Antibody variants against the Brevundimonas DUF2093 domain-containing protein

The target is the DUF2093 domain-containing protein from Brevundimonas, or possibly one domain of it: FRGLLSMTGAFKREAKLVYHSGSFDVVQSGDHVVCAVSGDPISVEALNYWSAELQEAYAKPALMIERLRGMGRL

The starting antibody Fv, numbered sequentially along each chain, is: VH: EVQLVESGGGLVQPGGSLRLSCAASGYTFTTSRMNWVRQAPGKGLEWVGWIIPRINLATYAADFKRRFTFSLDTSKSTAYLQMNSLRAEDTAVYYCAKTGDYYGRSTGPLDVWGQGTLVTVSS VL: DIQLTQSPSSLSASVGDRVTITCSASQDISYFLNWYQQKPGKAPKVLIYFADDLESGVPSRFSGSGSGTDFTLTISSLQPEDFATYYCQQALSSPRTFGQGTKVEIK

Structure prediction before any mutation:
């Protein structure tokens, strides 16, 4: 959580991202986002899983499945 | 003023069930995770789990996942803890507590706590 | 699960003393550590969040420090109203976990 983003005032801030298939844009800088399911912070540098449709990040792929099951889409 | 008020505690026999309520007021109920934390007499704090009101999704600490169920009534701004198959070691004061919005919506401290409700599991 | 170990488990100190309580995490939790104070018969209340940020309304004699695995709560000049039990709590990972508590008694 303490890289280049910390030096630019992103330290301890939740980032605001816009998610696309295969990429994301940083709308507001921060050092983490929050997993929509687990509530755990995810370092922006380590973020690998998200839904562009729902505009949500996930710590693990299994948590995305849990999210979809709760919505009745499985 | 943000307030949380627990109710529903009491004396119950081993193997019994009890439902606790947490009535919330003074904030938008769907904006914060609702936590349940318990404290056995003379012991420390133990996180039971939380529920996310916006998506109605619960997370439990492993020891409680099979016996405890969280639910909501959003129209009453109320969270519920259903406890089943109660054991003597479940005797504790049960608190509800909300996660605060501090630099991020889900990583803040438990900023508002209820007064607690005592559950006693005894023959 | 992330374990938090507080030290000491209890202490006695005089009014005016500097009191230091430590919290050690079983793995790196960055700055995601909170401190709570609990007085007998009351619910806990927040003192410090994110390792070193002071909650609004908490006296400035309370401070937090540390990152990673080792964290400290300091009371610079103990007051009679500060005898209580203090808990650390991690917010990096589910399940959220608390330290076992530190009871502070005034001599």
């Amino acid at each position: 959580f303490r890289g280049l983003l910390s030096m630019t005032g992103a330290f301890k801030r939740e980032a605001k991202l816009v998610y696309h298939s295969g990429s994301f844009d940083v709308v507001q800088s921060g050092d983490h986002v929050v997993c929509a399911v687990s509530g755990d912070p995810i370092s922006v540098e380590a973020l690998n899983y998200w839904s562009a449709e729902l505009q949500e990040a996930y710590a693990k792929p299994a948590l995305m499945i849990e999210r979809l099951r709760g919505m009745g889409r499985l | 003023e943000v307030q949380l008020v627990e109710s529903g505690g009491g004396l119950v026999q081993p193997g019994g069930s009890l439902r606790l309520s947490c009535a919330a007021s003074g904030y938008t109920f769907t904006t914060s995770r609702m936590n349940w934390v318990r404290q056995a007499p003379g012991k420390g704090l133990e996180w039971v789990g939380w529920i996310i009101p916006r998506i109605n999704l619960a997370t439990y600490a492993a020891d409680f996942k099979r016996r405890f169920t969280f639910s909501l009534d959003t129209s009453k701004s109320t969270a519920y803890l259903q406890m089943n198959s109660l054991r003597a070691e479940d005797t504790a004061v049960y608190y509800c507590a909300k996660t605060g919005d501090y630099y991020g919506r889900s990583t803040g401290p438990l900023d508002v706590w209820g007064q607690g409700t005592l559950v006693t599991v005894s023959s | 699960d992330i374990q938090l170990t507080q030290s000491p488990s209890s202490l006695s100190a005089s009014v005016g003393d500097r009191v230091t309580i430590t919290c050690s995490a079983s793995q790196d939790i960055s700055y995601f550590l909170n401190w709570y104070q609990q007085k007998p018969g009351k619910a806990p209340k927040v003192l410090i969040y994110f390792a070193d940020d002071l909650e609004s309304g908490v006296p400035s004699r309370f401070s937090g420090s540390g990152s990673g695995t080792d964290f400290t709560l300091t009371i610079s000049s103990l007051q009679p109203e500060d005898f209580a039990t203090y808990y650390c709590q991690q917010a990096l990972s589910s399940p959220r976990t608390f330290g076992q508590g530190t009871k502070v008694e005034i001599k």

All structures and outcomes here come from comparing computer predictions of the complex, and none is measured.

1. What happens when light-chain F32M is made in the starting sequence? The variant is predicted to bind far worse. In CDR-L1, Phe32 rests against target Pro41, and with methionine there the antibody cannot be placed reliably on the target. Aromatic rings often stack well on proline, so a flexible side chain may be a poor substitute. The starting design remains the parent sequence, the one on which the next variant is built.

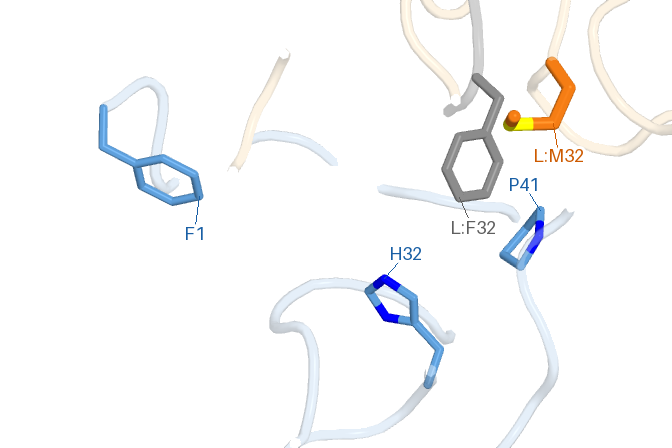
Light-chain F32M is shown with target Phe1, His32 and Pro41, with the old side chain in gray, the new one in orange and the target residues in blue. Only one of the repeated predictions is pictured each time, with dashes for its possible hydrogen bonds; only those that persist from model to model count as bonds in the text.

2. How does light-chain L92N, in CDR-L3, compare with the parent sequence? It is predicted to bind better. Leucine and asparagine both only graze target Asp40 and Pro41, and the new contacts appear in CDR-L1: light-chain Tyr31 gains a hydrogen bond to target His32, and light-chain Phe32 now packs against that histidine. The benefit therefore seems indirect, perhaps a change in how the neighboring loop settles. L92N joins the parent sequence.

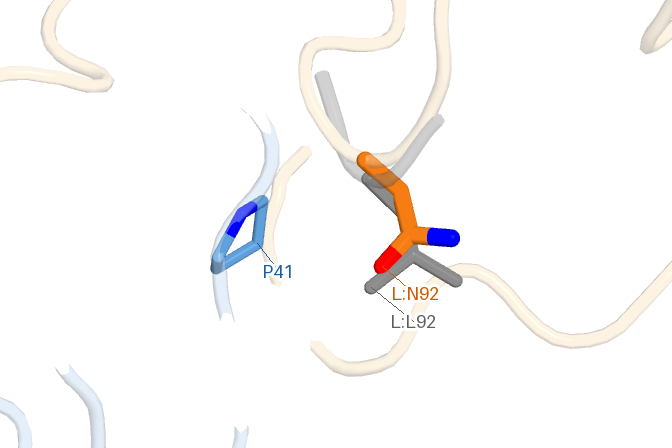
Light-chain L92N is shown with target Pro41.

3. What is the effect of heavy-chain I52T, in CDR-H2? This variant is predicted to bind better and becomes the parent sequence. Ile52 brushes target Ala36 and Val37, whereas the smaller, more polar threonine makes no lasting contact with the target. The contacts do not explain the gain.

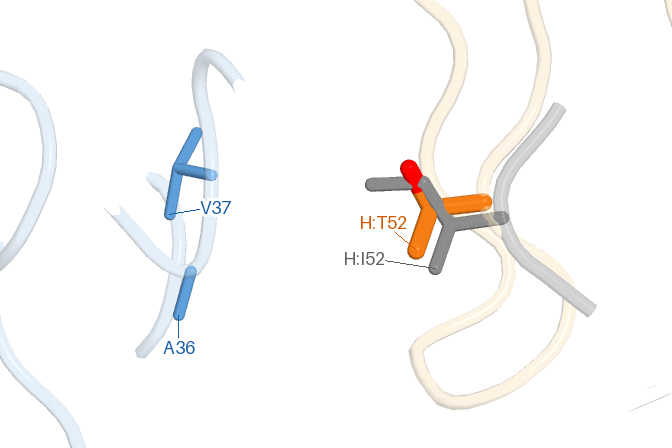
Heavy-chain I52T is shown with target Ala36 and Val37.

4. How does heavy-chain G104S + S106R + T107V + light-chain S94T fare? The combination is predicted to bind better. In CDR-H3, Ser106 only skims target Glu14 and Val34, but Arg106 forms a salt bridge with the glutamate and lies against the valine. Heavy-chain Val107 keeps the threonine's packing on target Val34 and Pro41, while Ser104 loses the glycine's faint contact with target Glu14. Light-chain Thr94 preserves the serine's hydrogen bonds to target Asp40 and the Ser38 backbone. The long, positive arginine is a plausible source of the gain, though no variant isolates it. All four mutations are carried forward.

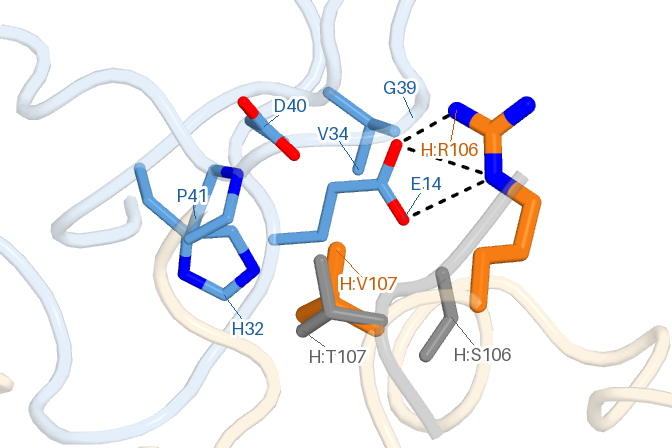
Heavy-chain T107V and S106R are shown with target Glu14, His32, Val34, Gly39, Asp40 and Pro41.

5. What follows from heavy-chain L57F + R106S + light-chain D52Y + N92G? The variant is predicted to bind far worse and is set aside. Heavy-chain Ser106 offers target Glu14 a hydrogen bond in place of a salt bridge, and light-chain Tyr52 makes the same trade at target Lys12 while reaching Leu4. Heavy-chain Phe57 still touches target Val37 but no longer Glu66. Light-chain Gly92 stays marginal, and light-chain Tyr31 loses its packing on target Phe11. The missing charge pairs probably matter, but their share of the loss is unknown.

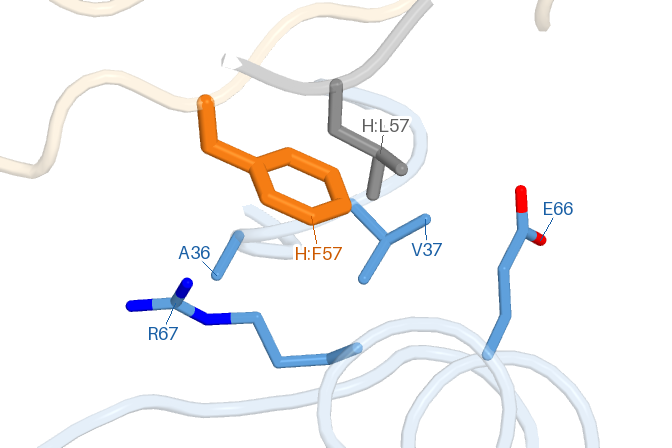
Heavy-chain L57F is shown with target Ala36, Val37, Glu66 and Arg67.

6. Where does heavy-chain R106S + light-chain Y31S + A91R + N92L stand against the parent sequence? It is predicted to bind far worse. No dependable arrangement of the complex emerges, so only the old contacts can be read. The mutations remove the arginine that pairs with target Glu14 and the tyrosine that engages target Phe11, Lys12, Asp31 and His32. They also undo L92N and put a bulky, charged residue where light-chain Ala91 grazes target Pro41. Any of these could contribute, and none is kept.

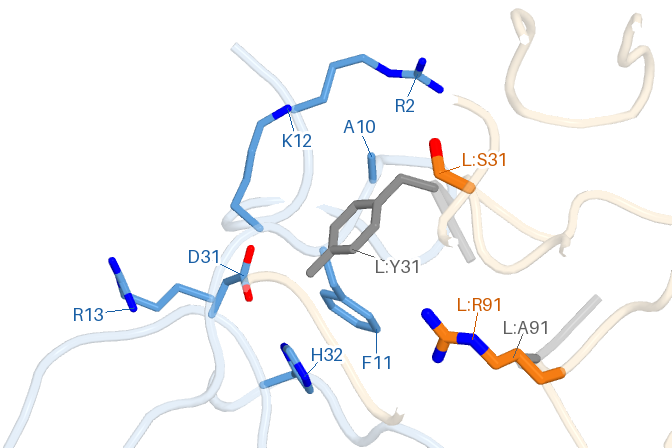
Light-chain Y31S and A91R are shown with target residues including Phe11, Lys12, Asp31 and His32.

7. What does heavy-chain R33L do in CDR-H1? With leucine here, the antibody is predicted to bind worse. Arg33 hydrogen-bonds to the backbone of target Cys35 and Ala36, while Leu33 makes no consistent contact. This stretch of backbone appears to favor a long hydrogen-bond donor, which leucine cannot supply. The parent sequence keeps its arginine.

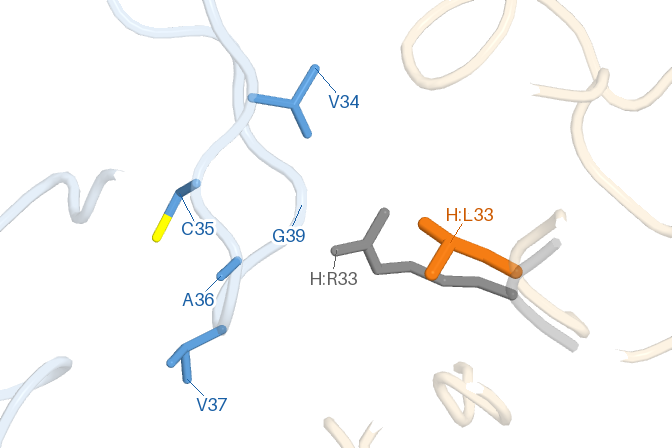
Heavy-chain R33L is shown with target Val34, Cys35, Ala36, Val37 and Gly39.

8. How does the antibody respond to light-chain R96Y, in CDR-L3? It is predicted to bind far worse, so Arg96 stays. The arginine forms a salt bridge with target Asp40 and a hydrogen bond to the Gly39 backbone, and the neutral tyrosine replaces neither. Elsewhere, heavy-chain Trp50 and light-chain Thr94 lose their contacts with target Ser38, and light-chain Tyr31 comes away from target Phe11. Such scattered losses suggest that the arginine helps seat the target across both chains.

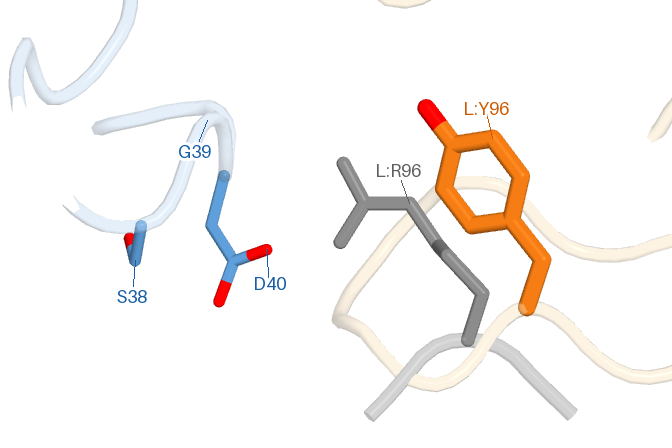
Light-chain R96Y is shown with target Ser38, Gly39 and Asp40.

9. What comes of heavy-chain I55D + L57F + S104A + light-chain Y31F? This set is predicted to bind worse and is not retained. Heavy-chain Asp55 gains a salt bridge with target Arg67 but gives up the isoleucine's packing on Val37 and Arg67. On the same chain, Phe57 loses touch with target Glu66, Trp50 leaves target Ser38, and Ala104 remains out of contact. Light-chain Phe31, lacking a hydroxyl, loses the hydrogen bonds to target Asp31 and His32, and no longer packs on Phe11. The new charge pair apparently cannot offset the combined losses.

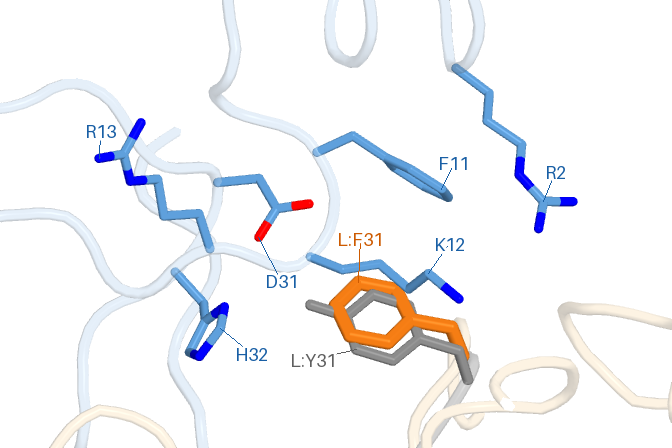
Light-chain Y31F is shown with target Arg2, Phe11, Lys12, Arg13, Asp31 and His32.

10. What is the result of heavy-chain Y103S, in CDR-H3? The variant is predicted to bind about as well as the parent sequence, which stays unchanged. Tyr103 contacts target Lys12, Arg13 and Glu14 in the starting design, but it has no persistent contact in the current parent, and neither does serine. There seems to be little left for the ring to contribute.

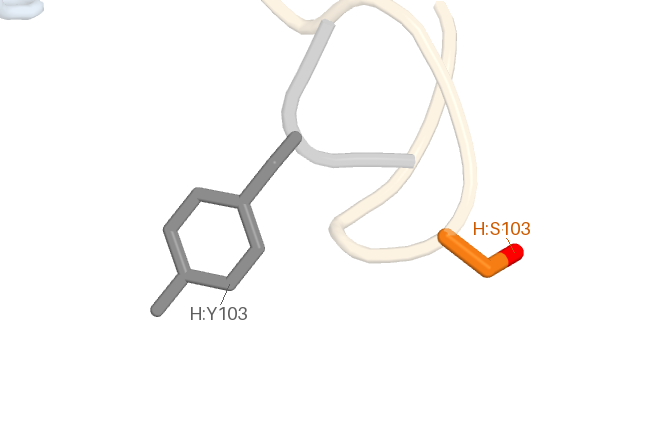
Heavy-chain Y103S is shown with the parent antibody laid onto the variant's pose, and no target residue is near enough to be drawn.

11. How does heavy-chain R54H + S104T + R106F + light-chain S93A compare? It is predicted to bind far worse and is dropped. Heavy-chain His54 loses the salt bridge to target Glu56, although it also removes a like charge from beside target Arg67. Heavy-chain Phe106 merely brushes target Glu14 and Val34, where arginine pairs and packs. Heavy-chain Thr104 and light-chain Ala93 make only glancing contacts, and light-chain Tyr31 slips off target Phe11. The lost salt bridges are a likely cause, but neither arginine is tested alone.

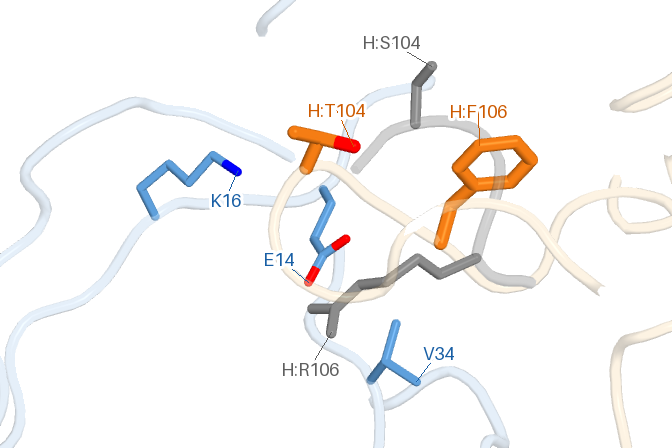
Heavy-chain R106F and S104T are shown with target Glu14, Lys16 and Val34.

12. What happens with light-chain A91E, in CDR-L3? The glutamate variant is predicted to bind worse. Both residues make only faint contact with target Pro41, yet light-chain Tyr31 loses its packing on target Phe11. A larger, charged side chain may disturb the surrounding loops without finding a partner on the target. Ala91 remains in the parent sequence.

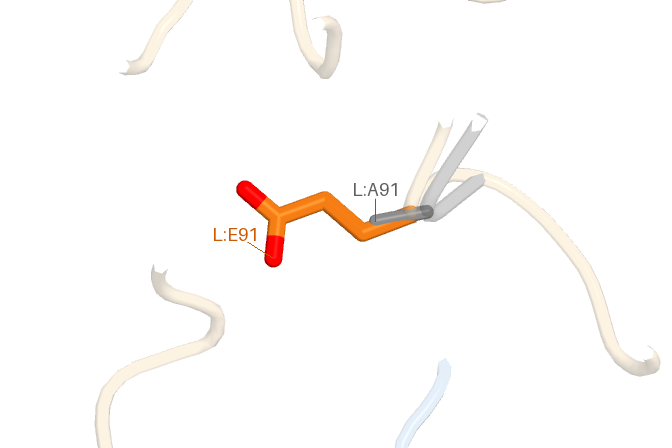
Light-chain A91E is shown with no target residue close enough to be drawn.

13. What is the effect of heavy-chain Y103R + R106Y + light-chain D52E + N92L? Together they give a variant that is predicted to bind far worse. Heavy-chain Tyr106 loses the salt bridge to target Glu14 and scarcely reaches Val34, while heavy-chain Arg103 finds no stable partner. Light-chain Glu52 preserves the salt bridge to target Lys12. Light-chain Leu92 is as peripheral as asparagine, but it reverses an earlier gain. Positions 106 and 92 are thus the likeliest contributors, and the parent sequence stands.

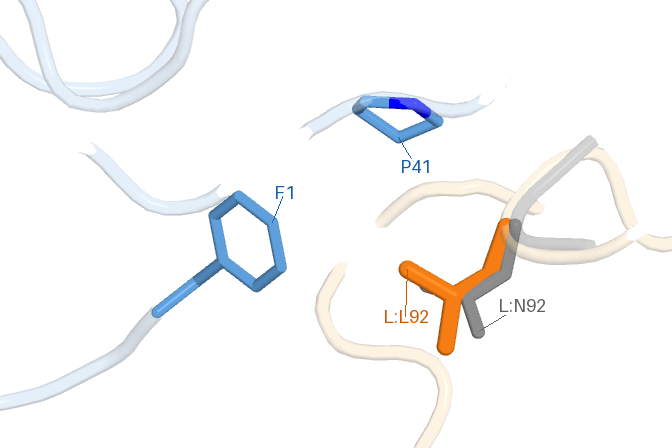
Light-chain N92L is shown with target Phe1 and Pro41.

14. How does heavy-chain P53V + R106S + light-chain Y31S + T94M fare? This variant is predicted to bind far worse and goes no further. Light-chain Ser31 keeps none of the tyrosine's contacts, and heavy-chain Ser106 has only a hydrogen bond to target Glu14. Light-chain Met94 packs against target Ser38 and retains its backbone hydrogen bond to Asp40, but loses those made by the threonine hydroxyl. Heavy-chain Trp50 also leaves target Ser38. Heavy-chain position 53 has no regular contact either way, though replacing proline could alter CDR-H2. These effects cannot be separated.

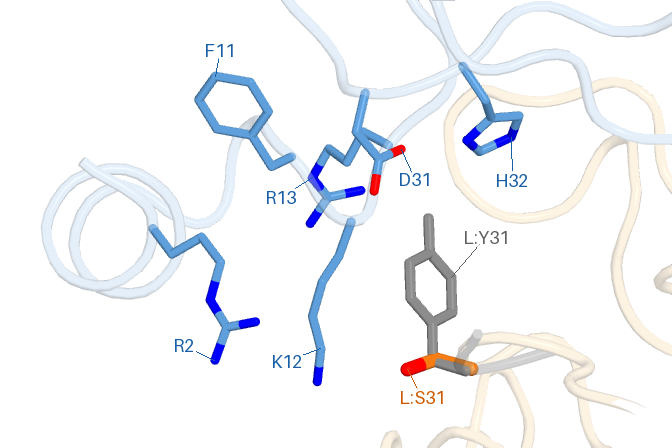
Light-chain Y31S is shown with target Arg2, Phe11, Lys12, Arg13, Asp31 and His32.

15. What does light-chain Y31W do? The antibody is predicted to bind worse with tryptophan, so Tyr31 is retained. The larger ring packs against target Lys12, Asp31 and His32 and still hydrogen-bonds to Asp31, but it loses the Phe11 packing and the hydrogen bond to His32. Tyrosine's size and the position of its hydroxyl appear to suit this patch more closely.

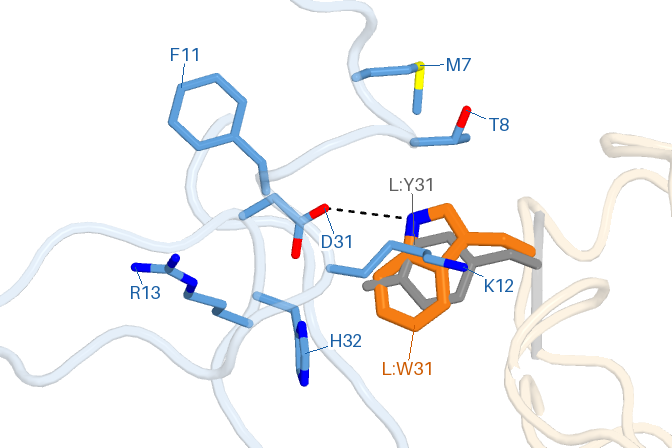
Light-chain Y31W is shown with target residues including Phe11, Lys12, Asp31 and His32.

16. What comes of heavy-chain R33W + light-chain F32V + D52E + R96N? The combination is predicted to bind far worse, and the parent sequence is kept. The modelled complex is too uncertain to assign new contacts. The mutations remove the arginine that holds the backbone of target Cys35 and Ala36, the ring against His32 and Pro41, and the arginine at Gly39 and Asp40. Other single mutations at all three positions are unfavorable, so each may contribute. D52E at least conserves the charge facing target Lys12.

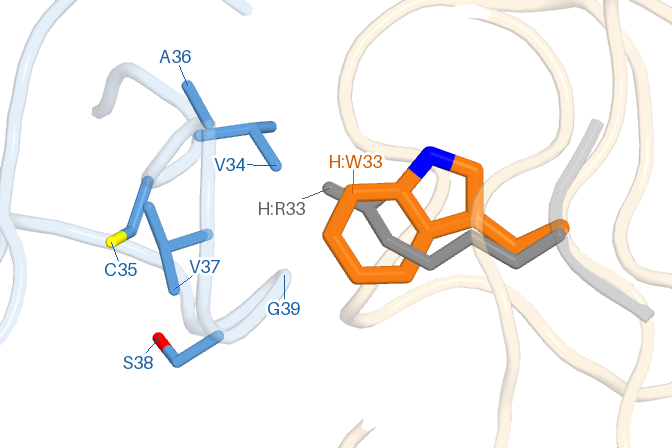
Heavy-chain R33W is shown with target Val34 through Gly39, with the variant laid onto the parent's pose.

17. How does light-chain S93N, in CDR-L3, compare with the parent sequence? It is predicted to bind about the same. Serine and asparagine both just skim target Asp40, which suggests some tolerance for small polar residues here. The mutation is not adopted.

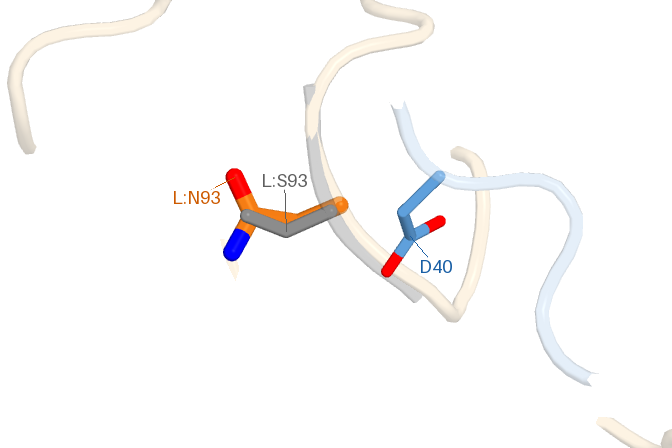
Light-chain S93N is shown with target Asp40.

18. What is the result of light-chain R96S? The variant is predicted to bind far worse and is not kept. No trustworthy placement on the target is found, and a short, neutral serine is unlikely to replace the arginine's bonds to target Gly39 and Asp40. Since the much larger tyrosine also fares badly, the position probably depends on arginine's charge and hydrogen bonding more than on bulk.

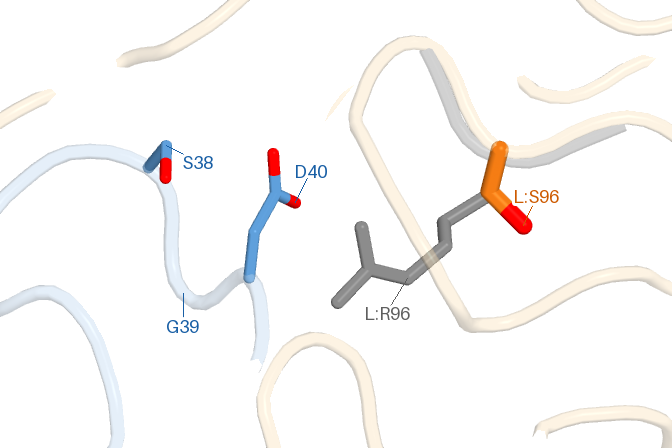
Light-chain R96S is shown with target Ser38, Gly39 and Asp40, with the variant laid onto the parent's pose.

The best design overall is variant 4, which carries heavy-chain I52T + G104S + S106R + T107V + light-chain L92N + S94T. It is predicted to bind far better than the starting design, with a confidently modelled interface, and its sequence is: VH: EVQLVESGGGLVQPGGSLRLSCAASGYTFTTSRMNWVRQAPGKGLEWVGWITPRINLATYAADFKRRFTFSLDTSKSTAYLQMNSLRAEDTAVYYCAKTGDYYSRRVGPLDVWGQGTLVTVSS VL: DIQLTQSPSSLSASVGDRVTITCSASQDISYFLNWYQQKPGKAPKVLIYFADDLESGVPSRFSGSGSGTDFTLTISSLQPEDFATYYCQQANSTPRTFGQGTKVEIK

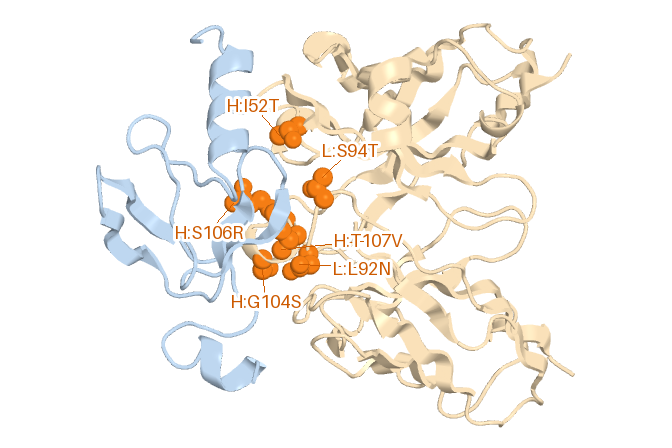
The whole final complex is shown with the target in pale blue, the antibody in pale orange and the side chains that differ from the start as orange spheres.

Against this target, the predictions favor well-placed arginines and closely fitting aromatic rings. Single mutations give the firmest support to light-chain Arg96 at target Gly39 and Asp40, light-chain Phe32 on His32 and Pro41, light-chain Tyr31 among Phe11, Lys12, Asp31 and His32, and heavy-chain Arg33 at the Cys35 and Ala36 backbone. They also favor light-chain Asn92 and heavy-chain Thr52 over the original hydrophobic residues, despite little direct contact.

Combined mutations and modelled contacts point, less firmly, to further charge pairs: heavy-chain Arg106 with target Glu14, heavy-chain Arg54 with target Glu56, and acidic light-chain residues 52 and 53 with target Lys12. They also suggest a small hydroxyl side chain at light-chain 94, and hydrophobic residues at heavy-chain 50, 55, 57 and 107 to cover the target from Val34 to Pro41. Heavy-chain 103 and light-chain 93 tolerate the single mutations tried. The predictions argue against removing the interface arginines, replacing the rings at light-chain 31 and 32, or putting a large charged residue at light-chain 91.